The starting design was a helical minibinder of 87 residues, modelled against a PqqD family protein from Nocardioides.

Target sequence: MTTTARVRRLPVIDEYVEDGRSAVLVEGHALTLSEIATYVLSCLGEEWSAYDALVATVEAEVGAPAEGSTSEALEQVLRDLAGHRLVELDDSPVG

Starting design: NSSEDERKKAIREFIWAIAKASSIEAPGLSPEDAIRRIRANEEAVKLLKILLEELKPDNEEEQRLYDFMQRLIKVLEKEIEELEKLQ

A model of the two together, with the target as the first chain:
């Protein structure tokens, strides 16, 4: 992710959170999200957020991973969420 | 009472199992996989409707669970409809 990357949450039909995990309803199917994916979504709104700020927030709350960096782990979480159309990623250069 | 609490816990566990199974998208659009998914969703919808009739929400938490179950039924019915169009 570039230093200008941004992320925002996309709307869903419904969401049920239990014990730090969530079940999410989207058009045509349901999903279950891990504790970390649930937390990451809870940090996001419909407005764009800076990716670097999110990395710092996540690392402060849950600590660094055993392998690799928080940024690498968060990028994978966000790409998975984007694949389910739960978030939008904008990694374009700012013009 | 504890019997009612155990029933509600079983309902929540069933909802989680449905959501987890629905997370596994059918591979491609093979007719065989689509038929299996339709059958699974039809069974889940039948059981959810029975559970909704048994659940009498008495508080905000129970009402929230009730509302989520209603929306889950509609989501599964939509998937059935979409899969049937592909047959």

The binder lay across the target's strands. From helix 1, W16 rested on target E18, R21, S22, A23 and T32, while R12 formed a salt bridge with E18. Near the end of that helix, binder S22 and S23 hydrogen-bonded to the backbone of target A30.

From helix 3, F68 covered target D14, E15, Y16, A23 and L25. Beside it, L65 touched Y16, L72 and V75 met L25, and R64 and R71 paired with D14.

All structures and binding effects here are model predictions, not experimental findings. Mutations always refer to the binder.

## Candidate 1

R64K, F68G and K78R — predicted call: far worse. The model could not place this binder reliably. Glycine removed the ring that had covered target D14, Y16 and L25, and it also tends to destabilize helices. That made F68G the natural suspect, though the other mutations may have contributed.

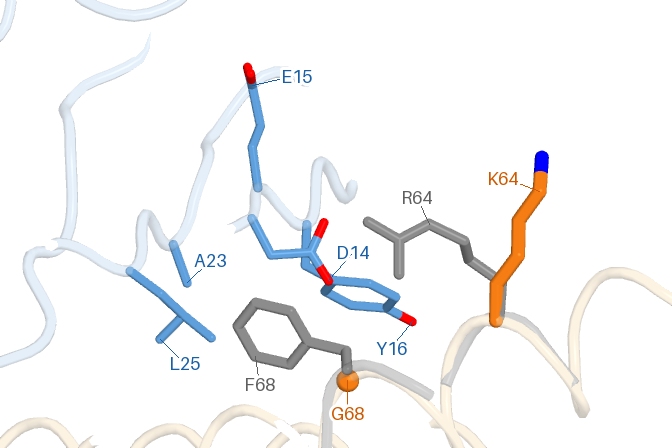
F68G and R64K, laid onto the earlier pose near target D14, Y16 and L25, with old side chains gray, new ones orange and target residues blue. Throughout, dashed lines are the polar contacts of just the one model drawn; a bond that most other predictions lack is treated as absent in the text.

## Candidate 2

The F68L, L72M, E79F variant was predicted to bind far less strongly. It had no trustworthy pose. Neighbouring side chains over target L25 had changed together, and a greasy ring had replaced the glutamate by target G28, so no single cause stood out.

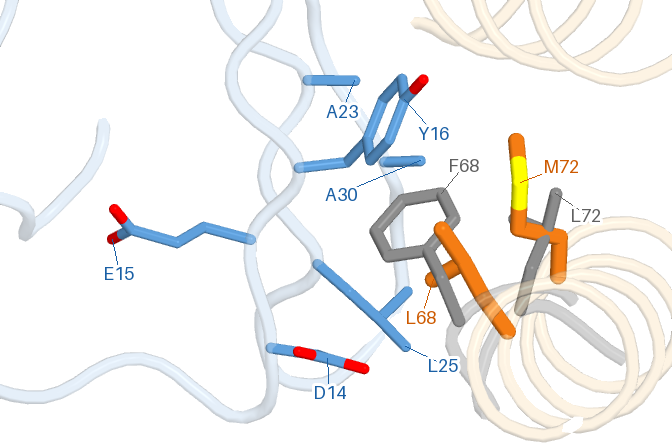
F68L and L72M beside target Y16, A23, L25 and A30.

## Candidate 3

Given R37M and E79D, predicted binding dropped sharply. Position 37, in helix 2, made no stable target contact before or after, and the shorter D79 still touched target G28. Binder S22 lost its packing against target A30, but the contacts hardly explained so large a fall.

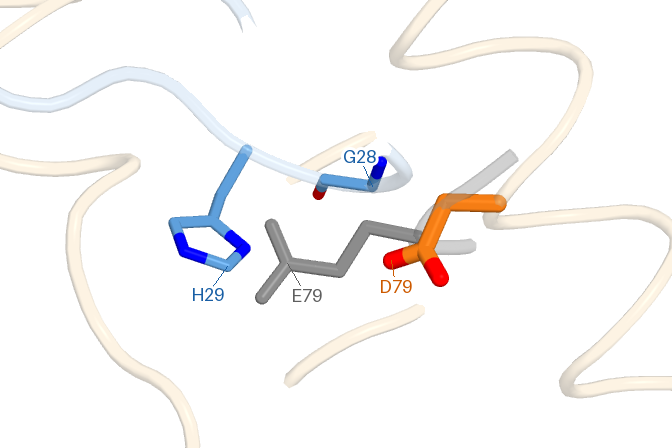
E79D beside target G28 and H29.

## Candidate 4

Carrying L65T and V75L, the binder formed a far weaker predicted interaction than the running best. No dependable pose emerged. Threonine offered less hydrophobic surface to target Y16, and leucine may have fitted poorly where valine had nestled against target L25, G28 and H29.

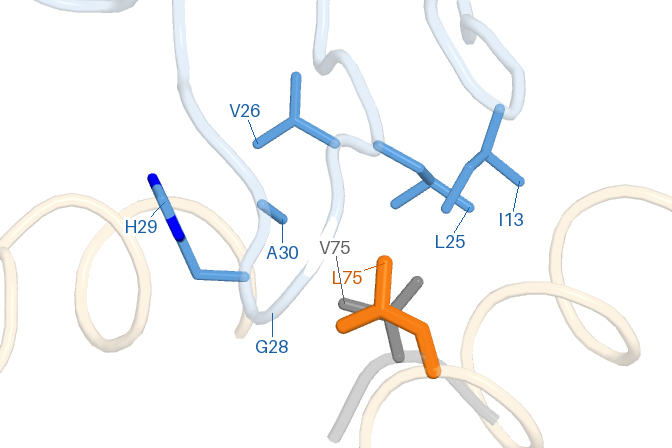
V75L among target L25, G28, H29 and A30.

## Candidate 5

Incorporating S23P, L72Y and V75I was expected to reduce affinity greatly. The larger Y72 and I75 both reached target A30, but P23 only grazed it, and binder S22 let go of it. S23's hydrogen bonds to target A30 and T32 vanished too. Proline lacks a backbone NH and constrains a loop, which could have disturbed this edge.

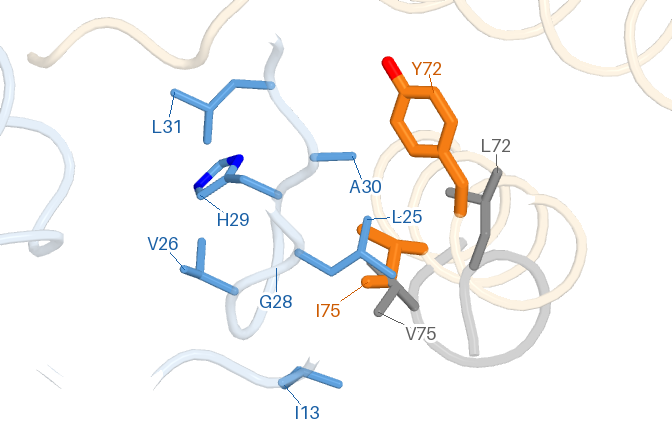
V75I and L72Y near target L25, H29 and A30.

## Candidate 6

A19I, F68W and E79D — predicted call: far worse. The binder's position became uncertain. A19 had sat just clear of target A23, A30, L31 and T32, and F68 already had close neighbours, so enlarging either may have caused crowding. E79D had also been part of candidate 3's decline.

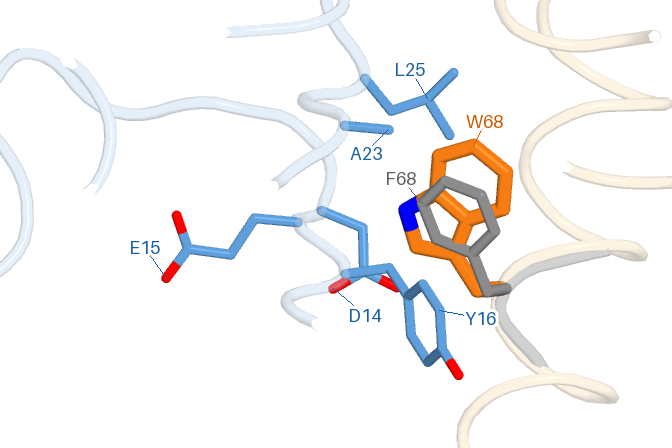
F68W against target D14, Y16, A23 and L25.

## Candidate 7

The E25A, L72F, E79Y variant was predicted to bind about as strongly as the running best. F72 kept target L25 and added A30, while binder A25 and Y79 made no lasting contacts. Binder S22 and S23 lost their hydrogen bonds to A30, but binder E13 gained a salt bridge with target R21 and binder I24 met target H29. Gains and losses may have cancelled.

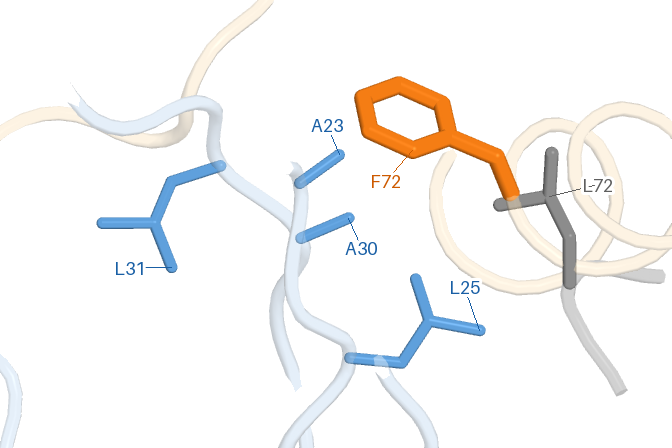
L72F beside target A23, L25, A30 and L31.

## Candidate 8

Given R64H and V75N, predicted binding fell steeply. H64 still hydrogen-bonded to target D14 and the E15 backbone, and it touched Y16, but the salt bridge was gone. N75 kept target L25 while losing G28 and H29, and the hydrogen bonds to A30 disappeared. Giving up a charge pair and putting a polar amide against leucine were both plausible costs.

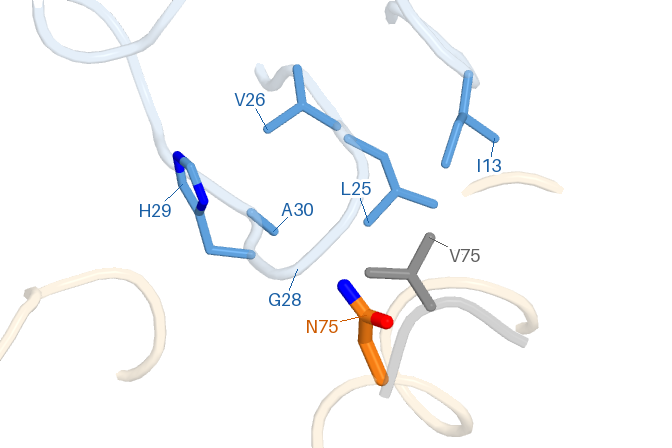
V75N near target L25, G28 and H29.

## Candidate 9

Carrying K20R and F68L, the binder formed a predicted interaction that roughly matched the running best's. L68 held target D14, Y16 and L25 but no longer reached E15 or A23. R20 settled against target T32, which lysine had only brushed, and may have compensated. A ring at 68 was apparently not essential, so F68L alone was unlikely to explain candidate 2.

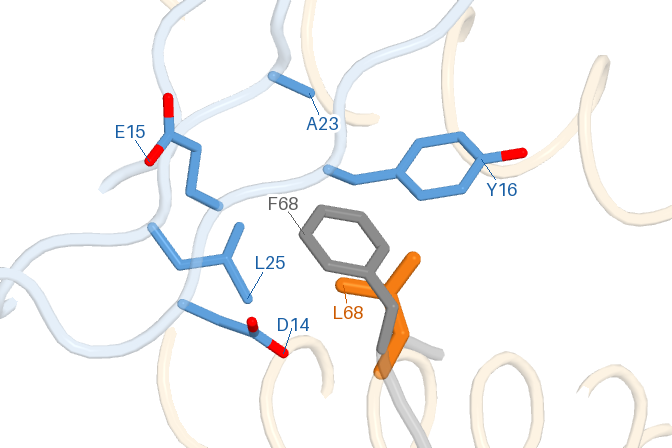
F68L against target D14, Y16 and L25.

## Candidate 10

Incorporating W16N, K20Q and S23I was expected to cut affinity sharply. Neither N16 nor Q20 kept steady contact with the target, and I23 merely skimmed target A30. Tryptophan had supplied a broad packing surface and a hydrogen bond to target E18, so its removal probably mattered, alongside the loss of S23's bonds.

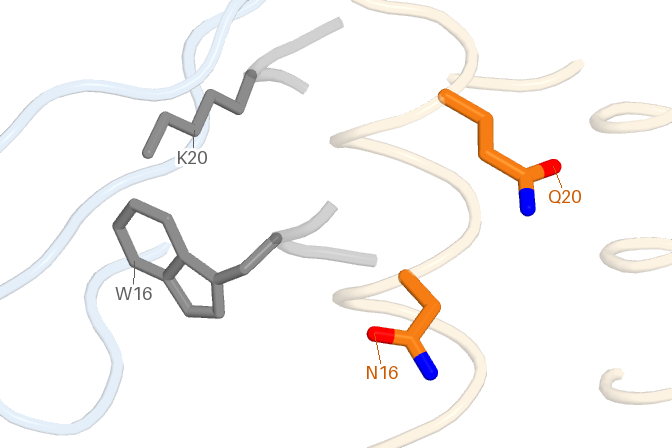
W16N and K20Q, with the old binder laid onto the new pose and no target residue close enough to draw.

## Candidate 11

A19K with L72F — predicted call: far worse. F72 again touched target L25 and A30, and the hydrogen bonds to A30 again broke. K19 only grazed target T32. Since L72F had been tolerated in candidate 7, suspicion fell on a long, charged side chain in alanine's tight space.

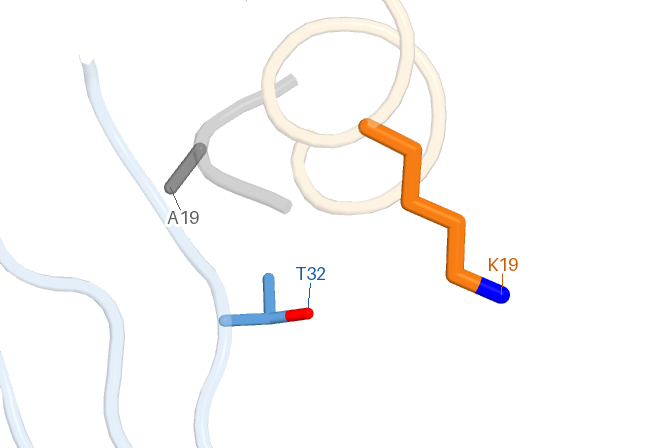
A19K near target T32, with the old binder laid onto the new pose.

## Candidate 12

The P27E, R71K, K78Q variant was predicted to bind more strongly. K71 preserved the salt bridge with target D14 and added packing against I13. Q78 traded contact with target E27 for a hydrogen bond to the G28 backbone, a natural partner for an amide. Binder position 27 stayed off the interface. The gain could not be assigned to one mutation, and all three were carried forward in the new running best.

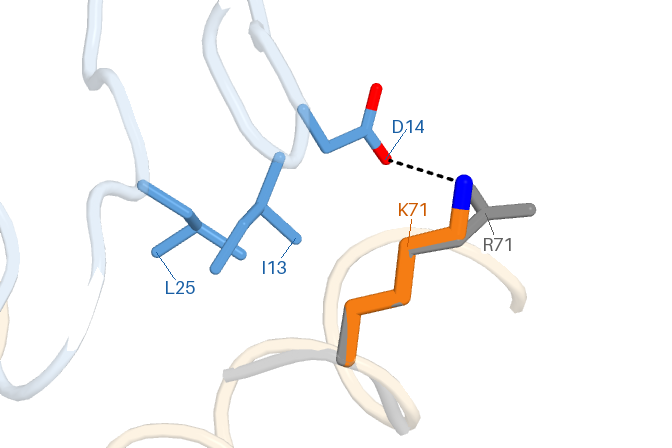
R71K beside target I13, D14 and L25.

## Candidate 13

Given S23A and L72F, predicted binding dropped. A23 leaned on target L31 but lacked serine's backbone bond to A30. F72 reached A30, while binder S22 released it and Q78 lost its bond to target G28. Alanine can make the same backbone bonds as serine, so these losses suggested a shifted fit.

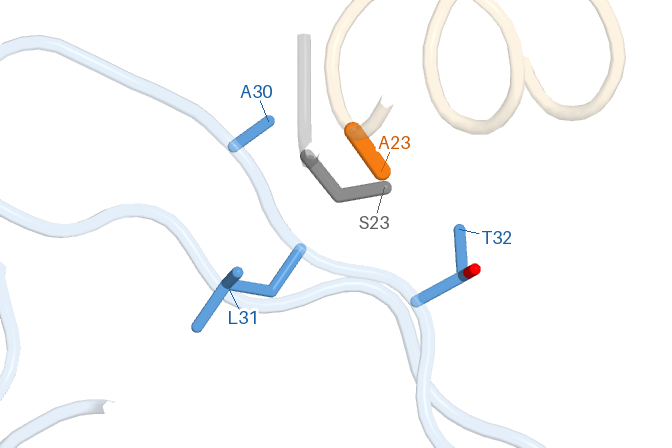
S23A beside target A30, L31 and T32.

## Candidate 14

Carrying I15F and E79Q, the binder formed a stronger predicted interaction than the running best. I15 had made no steady contact, whereas F15 packed against target Y16, which binder R12 and W16 now engaged too. Q79 hydrogen-bonded to the backbone of target G28, barely reached by the glutamate. Aromatic packing and an amide able to donate a hydrogen bond may both have helped, even as the bonds to target A30 were lost. Both mutations joined the running best.

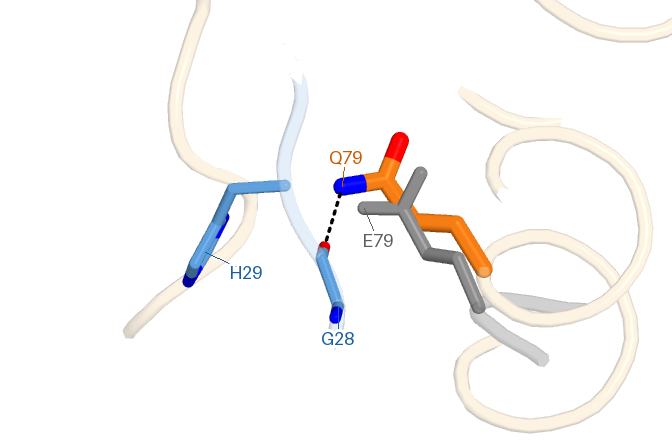
E79Q beside target G28 and H29.

## Candidate 15

Incorporating R12A, S23N and K71T was expected to reduce affinity. N23 kept serine's contacts with target L31 and T32. A12, however, lost the salt bridge to target E18 and the hydrogen bond to Y16, and T71 exchanged the D14 salt bridge for packing on L25. Removing positive charge opposite these acids was the likeliest cost.

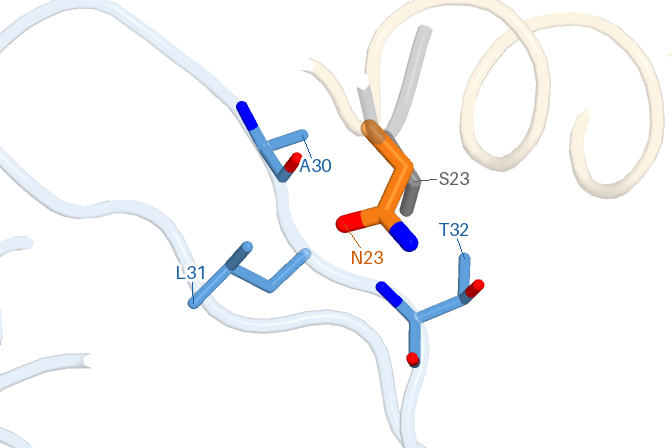
S23N beside target A30, L31 and T32.

## Candidate 16

A17E and S23A — predicted call: about the same. Position 17 stayed clear of the target. A23 retained contact with target L31 but lost serine's hydrogen bond to the T32 backbone, which suggested that this bond was dispensable here. The running best was unchanged.

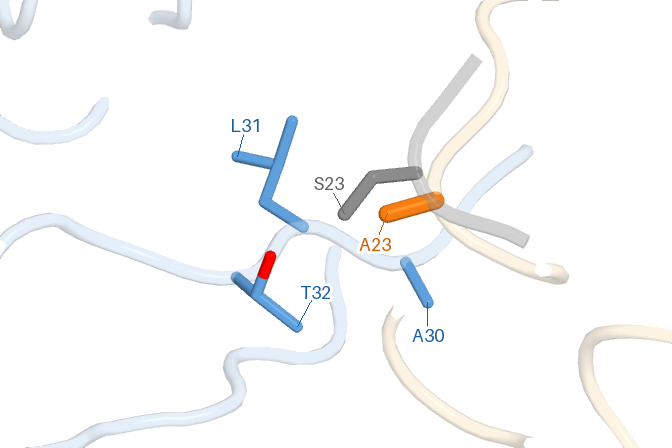
S23A near target A30, L31 and T32.

## What the target wants

The best design overall was candidate 14, carrying I15F, P27E, R71K, K78Q and E79Q. Its modelled interface was confident, and its predicted binding was far better than the start's.

Final design: NSSEDERKKAIREFFWAIAKASSIEAEGLSPEDAIRRIRANEEAVKLLKILLEELKPDNEEEQRLYDFMQKLIKVLEQQIEELEKLQ

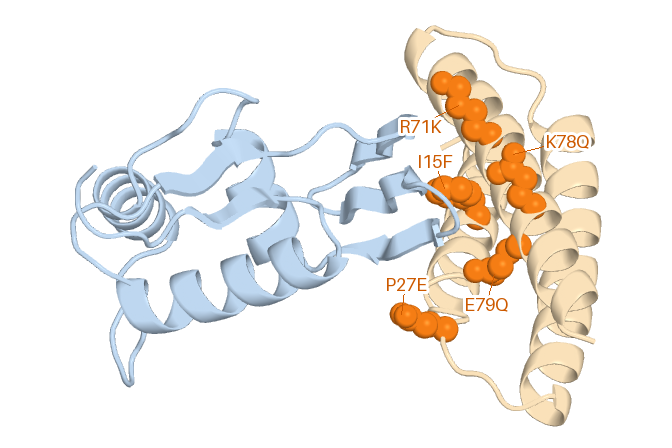
The final complex, with the target pale blue, the binder pale orange and side chains that differ from the start as orange spheres.

Every candidate combined mutations, so preferences at single positions remain inferences. The predictions favored hydrophobic cover over the target's strands: binder F15, W16 and L65 around target Y16, F68 spanning Y16 to L25, and L72 and V75 on L25. Leucine could serve at 68, at least alongside R20.

Around that core, they favored positive side chains, with R12 facing target E18 and R64 and K71 facing D14. Glutamine at 78 or 79 could reach the backbone of target G28. At 23, serine or alanine sat against target L31, and the hydrogen bonds to A30 proved expendable.

Predicted binding suffered in designs that stripped away W16 or F68, enlarged A19, replaced V75, removed those salt bridges, or placed proline or isoleucine at 23 or aspartate at 79. Larger rings at 72 added contact with target A30 but never came with a predicted gain.